Mutating a minibinder against a diatom fibronectin type-III protein

The target was a fibronectin type-III domain-containing protein from Eucampia antarctica.

Target sequence: MTTPSQPKPTLVEATETVISVDFSPEASVQKYELKWKDYAAQSWDSKQVEFTTSDGKINVEVTNLNPGTTYCLKLVAEGKEEGPELIVDTETIGCTPKQKTCCTVQ

Starting binder: NPYLKKLYNKILAKKLIKAIRILLEIQIFAYENGASKETIVEIAEAIRFLESIVSETDFEEEVYEEIRKMRREAKKKIYANQ

Backbone model:
């Protein structure tokens, strides 16, 4: 059963400072906007999503994020209702895996 | 007393692994059942707090590897269905 609704972004990767998501654009929509925020923030950051029709899925990255932070992300089709939120945690710097190599500089 | 310190660290590692596993299970449950953003964040902060104790303690590498494995498995469940 297909449910016609605004797409929810799907997590591709989350690092300490980057969240990468993808989604499948609807044929009737020419522009999307990705919005994100720290869960505690009062306002959303946003950027326009550039895409081509050569892919079935569009990948979007958000950079310069804070480590160890919970973010909310959503897609907004121009002139339509906002889509569902994806909730994603960035990795923490404090839990960095110990290197197995002998070289610890500094 | 170095023997007691080693025994203490061994017991602490086991308890931390159990606690983190339970919190990750709670996190998965919360995501699957549409818990509020505030609840999800509080669970995530609790996990990060326990992980900071792990980072501050000089445990055997196997302890860190187990925790990383549990995190990867939980992430797959949370994001595969979200």
């Amino acid at each position: 059963m297909t449910t016609p609704s605004q797409p929810k972004p799907t997590l591709v990767e989350a690092t300490e400072t980057v969240i990468s998501v993808d989604f499948s654009p609807e044929a009737s929509v020419q522009k999307y906007e990705l919005k994100w925020k720290d869960y505690a923030a009062q306002s959303w950051d946003s950027k326009q999503v550039e895409f081509t029709t050569s892919d079935g899925k569009i990948n979007v990255e958000v950079t310069n994020l804070n480590p160890g932070t919970t973010y909310c992300l959503k897609l907004v089709a121009e002139g339509k209702e906002e889509g569902p939120e994806l909730i994603v945690d960035t990795e923490t710097i404090g839990c960095t895996p110990k290197q197995k190599t002998c070289c610890t500089v500094q | 007393n170095p023997y007691l310190k080693k025994l203490y660290n061994k017991i602490l590692a086991k308890k931390l692994i159990k606690a983190i596993r339970i919190l990750l299970e709670i996190q998965i449950f919360a995501y699957e059942n549409g818990a509020s953003k505030e609840t999800i964040v509080e669970i995530a902060e609790a996990i990060r707090f326990l992980e900071s104790i792990v980072s501050e303690t000089d445990f055997e590498e196997e302890v860190y590897e187990e925790i990383r494995k549990m995190r990867r498995e939980a992430k797959k469940k949370i994001y595969a269905n979200q």

All structures and binding effects here were computed rather than measured, and may be mistaken.

The first mutant was K37E/E61Y. K37, on the binder's second helix, lay against target C72 and I87 and formed a salt bridge with E85, while E61, on the third helix, had no stable partner. Predicted affinity fell, leaving the starting design as the incumbent. The mutant could not be placed reliably on the target, plausibly because E37 would face another carboxylate.

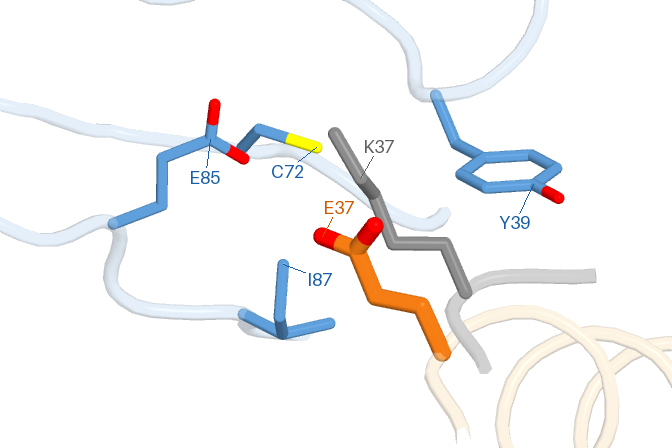
K37E near target Y39, C72, E85 and I87, with the old side chain gray, the new one orange and target residues blue. In every panel, a dashed line is a polar contact in that particular model; the description keeps to bonds found in a majority of the models.

I40Q/A44V altered two second-helix residues: I40 grazed target I87, and A44 grazed target T70 and D89. The pair was predicted to be damaging. No clear binding mode emerged; glutamine may have suited the nonpolar I87 poorly, or valine may have lacked room.

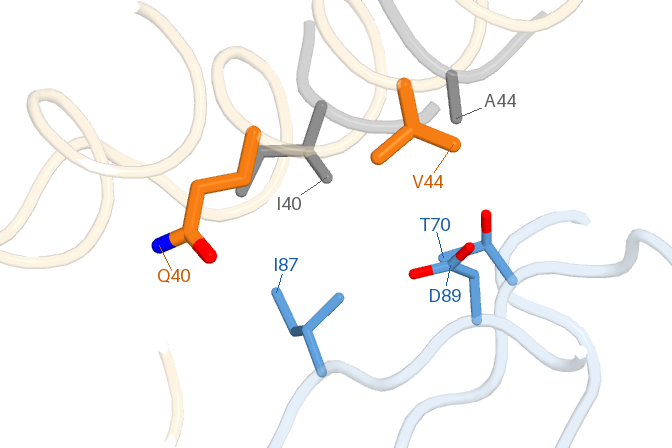
I40Q and A44V beside target T70, I87 and D89.

A44Q/R48Y/Q82E replaced that alanine and two polar residues. R48, on the second helix, touched target G68 and T92 and hydrogen-bonded to the G68 backbone; the terminal Q82 touched target L86 and bonded to the I87 backbone. This was expected to be a weaker binder. Its placement was uncertain, and losing the arginine was one of several possible causes.

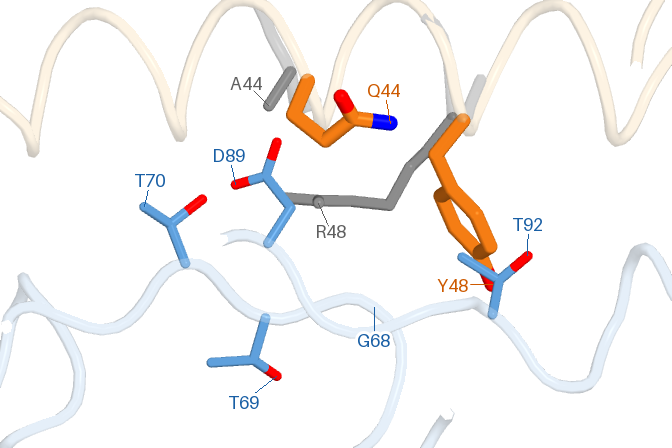
R48Y and A44Q, overlaid on the incumbent's pose, near target G68, T70, D89 and T92.

A44H/R71Y changed the lightly contacting alanine along with third-helix R71, which formed a salt bridge with target E91. Predicted affinity dropped. The complex was poorly defined, but tyrosine could not have kept the charge pair, and histidine may have crowded the target.

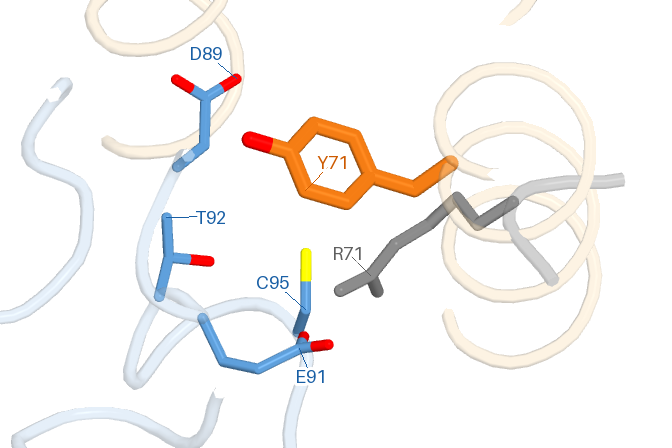
R71Y near target D89, E91 and T92.

Y31W/R48T/S55Y removed R48 from beside target G68 and T92. First-helix Y31 had brushed target I87, and second-helix S55 had hydrogen-bonded to the target's G94 backbone. The combination was predicted to be damaging. With no dependable complex to inspect, one guess was that threonine could not reach the arginine's partners.

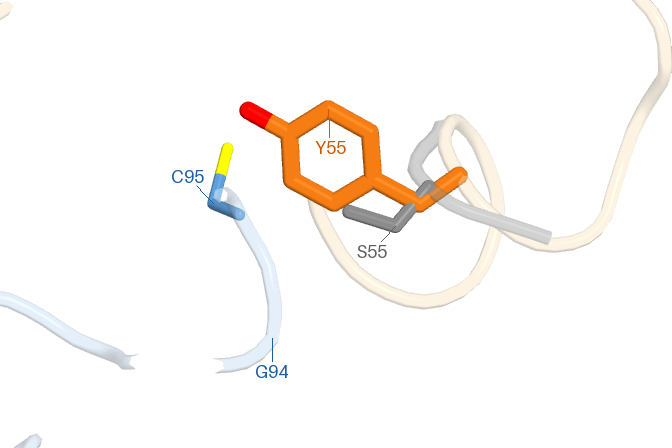
S55Y, overlaid on the incumbent's pose, beside target G94 and C95.

In R68V/Q82W, third-helix R68 had only skimmed target P97, while Q82 had engaged target L86 and I87. A weaker binder was expected. The mutant found no settled position, and the contacts did not reveal which mutation mattered.

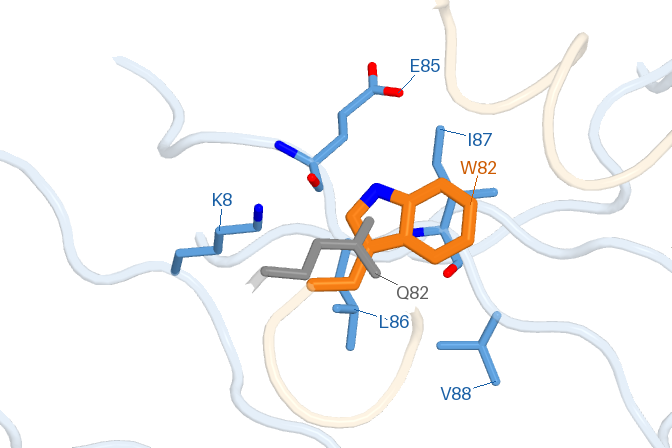
Q82W, overlaid on the incumbent's pose, near target L86, I87 and V88.

V41F/D58E enlarged a second-helix valine resting on target Y39 and T70 and lengthened a loop residue with no regular partner. Predicted affinity rose, and this mutant became the incumbent. F41 kept both neighbours while E58 stayed unengaged, suggesting that the aromatic ring covered the patch better. The gain came although Q82 lost its hold on target L86 and I87, and binder Y79 its hydrogen bond to the D89 backbone.

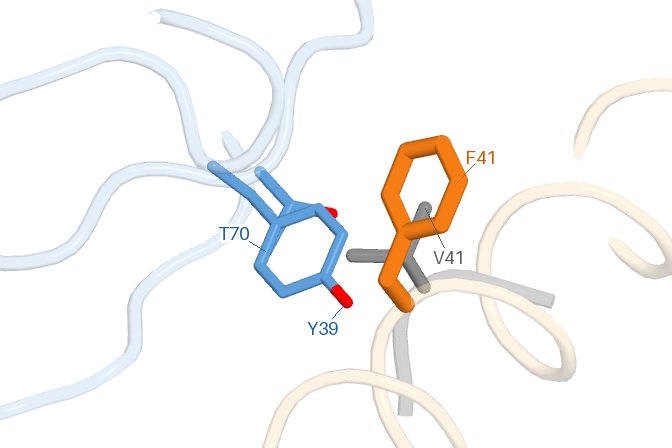
V41F against target Y39 and T70.

R48H/Y79E came next. R48 now touched target G68, T69 and T92, hydrogen-bonded to G68 and T70, and paired with D89. Third-helix Y79 lay on target L11 and V88 and bonded to the I87 backbone. Predicted affinity fell sharply, with no reliable docking. Histidine probably lacked arginine's reach and charge, and glutamate would suit a hydrophobic patch badly.

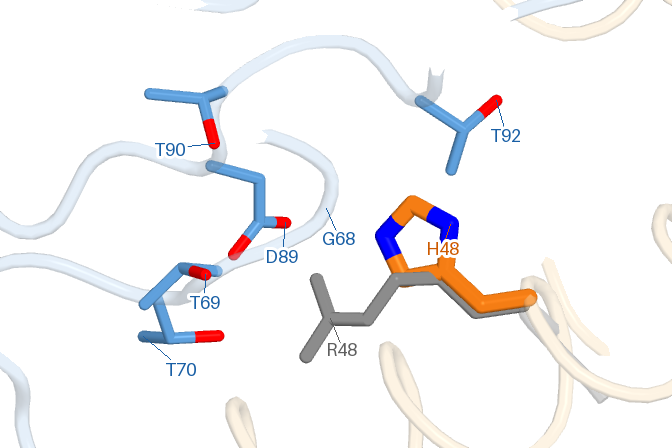
R48H, overlaid on the incumbent's pose, among target G68, T69, T70, D89 and T92.

Y64R/K75L changed the third helix, where Y64 rested on target T96 and P97 and K75 formed a salt bridge with target E91. It was predicted to be severely damaging. No convincing complex formed, perhaps reflecting the loss of ring packing against proline, of the charge pair, or both.

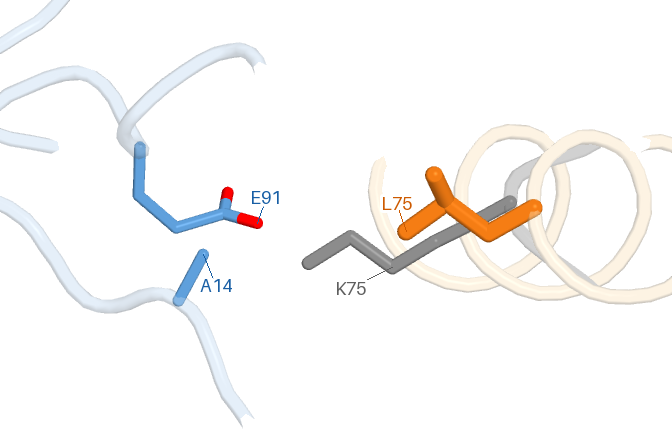
K75L, overlaid on the incumbent's pose, near target A14 and E91.

E58M/K75R swapped the unengaged loop residue and the lysine paired with target E91. It was predicted to be tolerated, with no real gain, so the incumbent stayed. M58 found no partner; R75 kept the salt bridge and added a hydrogen bond to the target's D89 backbone. Either positive side chain apparently served here.

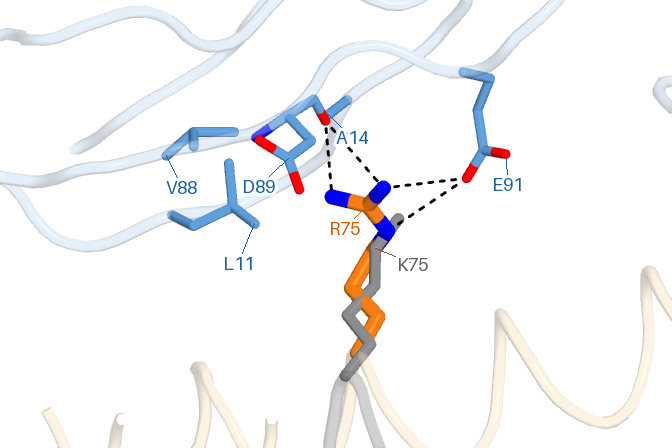
K75R near target A14, D89 and E91.

A44L/K75E enlarged the alanine near target T70 and D89 and reversed the charge facing target E91. The result was expected to be a much weaker binder. Its position was unresolved, but repulsion from E91 seemed likely, possibly compounded by crowding from leucine.

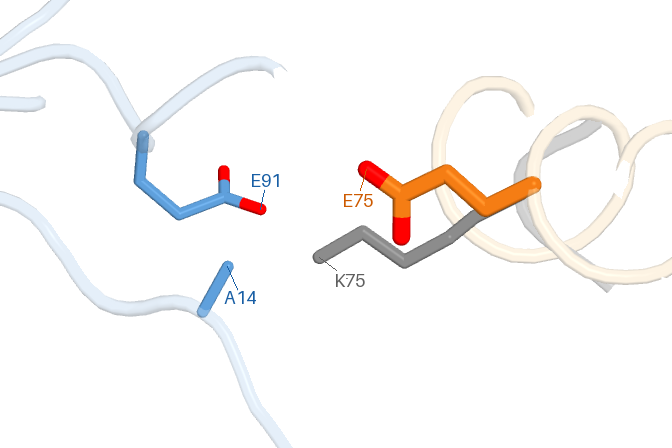
K75E, overlaid on the incumbent's pose, near target A14 and E91.

E45K/S55F lay on the second helix, where E45 had no lasting contact and S55 now just reached target C95. Predicted affinity fell. F55 settled against target G94 and K45 remained free, so the contacts offered no clear explanation.

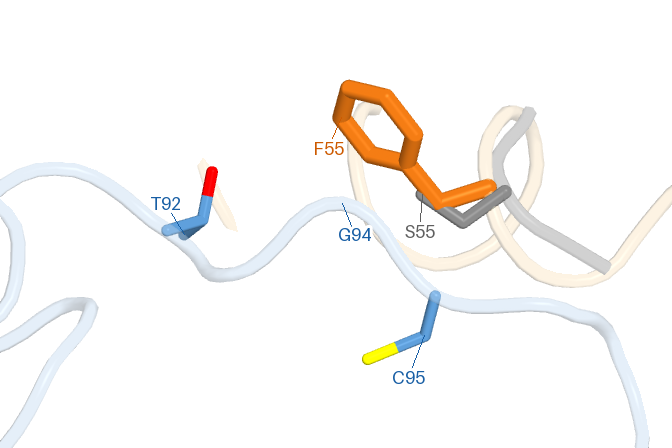
S55F beside target T92, G94 and C95.

I40L/T57Q changed the isoleucine grazing target I87 and a loop threonine without a steady partner. The pair was predicted to be advantageous and was carried forward. L40 now sat against I87, while Q57 brushed target K98. Leucine's different branching probably gave a closer fit, though neither mutation was tested alone.

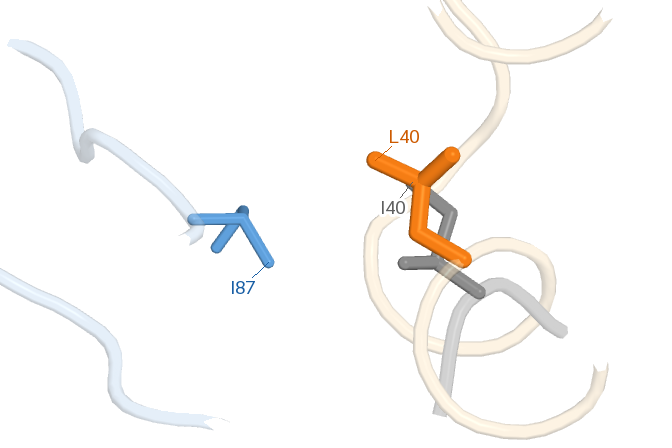
I40L beside target I87.

F41R/R48L replaced the ring on target Y39 and T70 and the arginine bonded to target G68, T70 and D89. Predicted affinity fell steeply, and no trustworthy arrangement emerged. Both changes looked mismatched: one put charge where a nonpolar ring had fitted, and the other left polar groups without their partner.

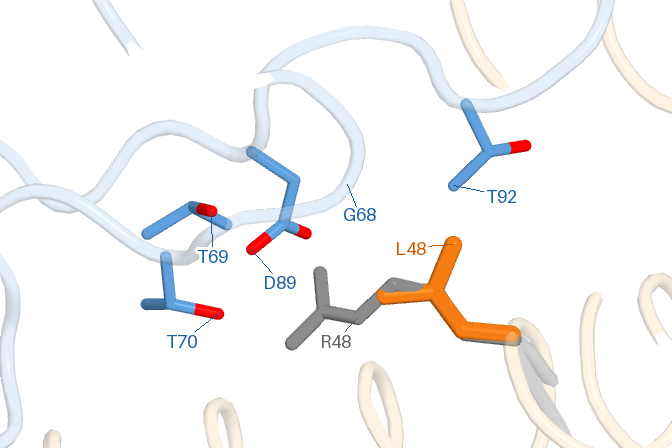
R48L, overlaid on the incumbent's pose, among target G68, T70, D89 and T92.

L40E/R71Q altered the leucine on target I87 and the arginine paired with target E91. A far weaker binder was expected. The binding mode was uncertain; a carboxylate against isoleucine and a missing salt bridge could each have contributed.

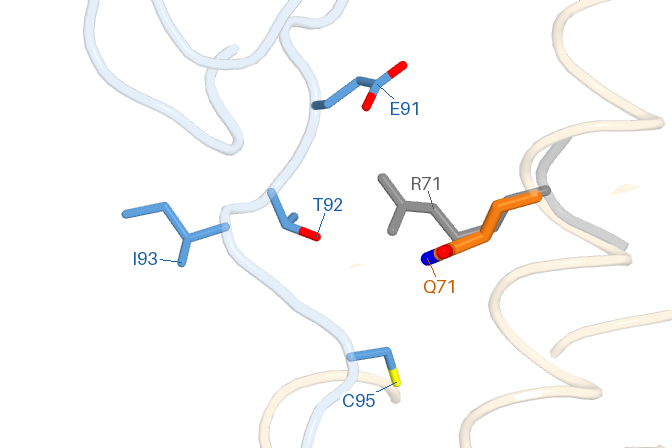
R71Q near target E91, T92 and C95.

In Y31H/E61D, Y31 had been hydrogen-bonded to the target's I87 backbone, while E61 still lacked a stable contact. Predicted affinity rose, giving a new incumbent. H31 only grazed I87 and D61 only grazed target P97, but the binder shifted, and its Y79 gained packing on target V88 and a bond to the I87 backbone. That repositioning may have mattered more than either new side chain's own contacts.

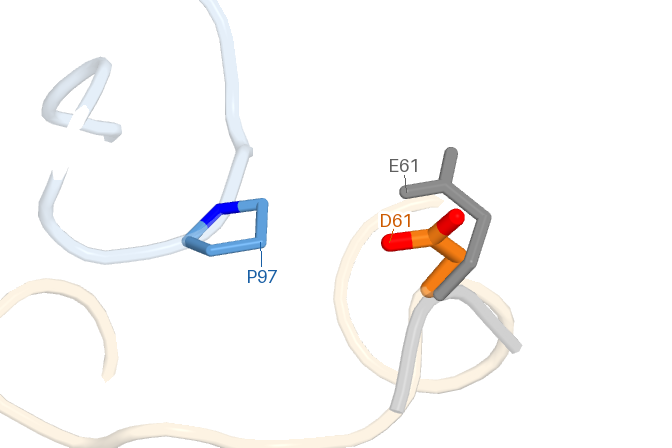
E61D beside target P97.

Q27E/R68K changed first-helix Q27, hydrogen-bonded to target D89, and R68, which now leaned on target C95. This was predicted to be highly damaging. E27 brought its negative charge close to D89, and K68 merely skimmed target C95 and T96. Binder S55 gained a bond to the G94 backbone, but K75 and Q82 lost contacts with target A14 and T10, respectively. Repulsion was a likely cause, perhaps alongside looser packing.

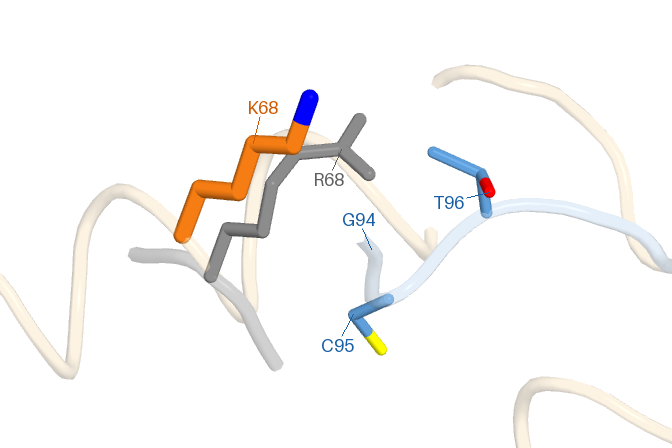
R68K near target G94, C95 and T96.

N1G/E38A/A46S changed the binder's amino terminus and two second-helix residues; of these, only E38 touched the target, lightly, at Y39. The mutant was expected to be a stronger binder and replaced the incumbent. Contacts at the mutated positions were unchanged, while binder K75 gained packing on target L11 and R71 lost a hydrogen bond to target T92. These small differences did not clearly explain the gain.

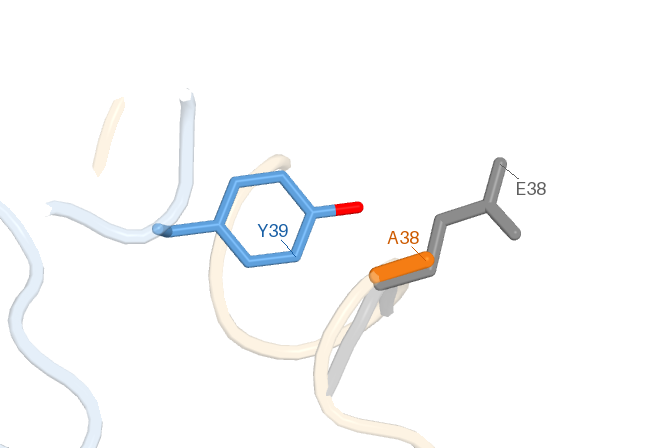
E38A beside target Y39.

R48E/K75R replaced the arginine bonded to target G68, T70 and D89, and the lysine contacting target L11, A14 and E91. Predicted affinity fell a long way, and the mutant could not be positioned with confidence. Since K75R had been tolerated earlier, the charge reversal beside D89 was the likelier cause.

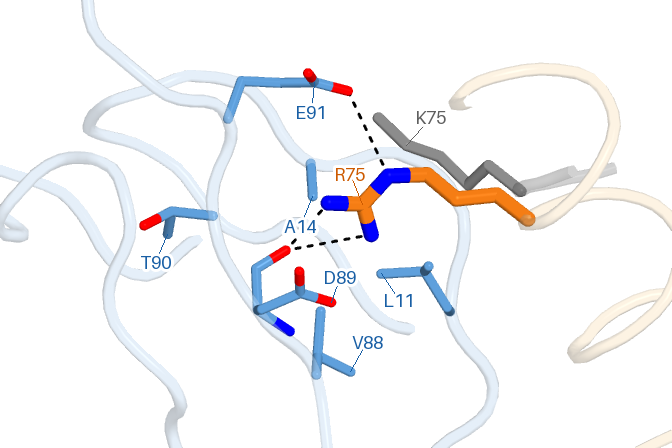
K75R among target L11, A14, D89 and E91.

The best design therefore carried N1G/Y31H/E38A/I40L/V41F/A46S/T57Q/D58E/E61D. It was expected to be a much stronger binder than the starting design, and its interface was modelled with confidence.

Final binder: GPYLKKLYNKILAKKLIKAIRILLEIQIFAHENGASKATLFEIAESIRFLESIVSEQEFEDEVYEEIRKMRREAKKKIYANQ

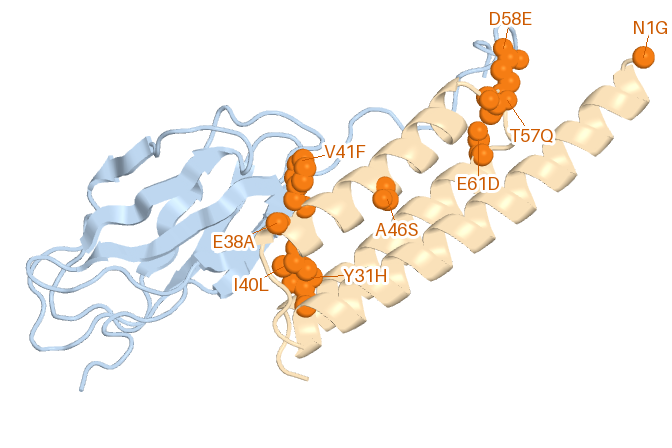
The final complex, with the target pale blue, the binder pale orange and side chains that differ from the start as orange spheres.

Against this target, the predictions favored long, positive side chains facing its acidic residues: binder K37 at target E85, R48 at D89 and the neighbouring G68 to T70 stretch, and R71 and K75 at E91. Arginine could also serve at binder position 75, whereas every mutant that replaced R48 fared worse. Neutral Q27 on the binder gave target D89 a further hydrogen bond.

Around these polar contacts, the predictions favored hydrophobic and aromatic packing: binder L40 on target I87, F41 on Y39 and T70, Y64 on C95 to P97, and Y79 on L11, L86 and V88. They disfavored glutamate at binder positions 27, 37, 40, 48, 75 and 79, larger replacements for A44, and aromatic rings at position 55. Because mutations always came in groups, each of these single-position preferences remained an inference.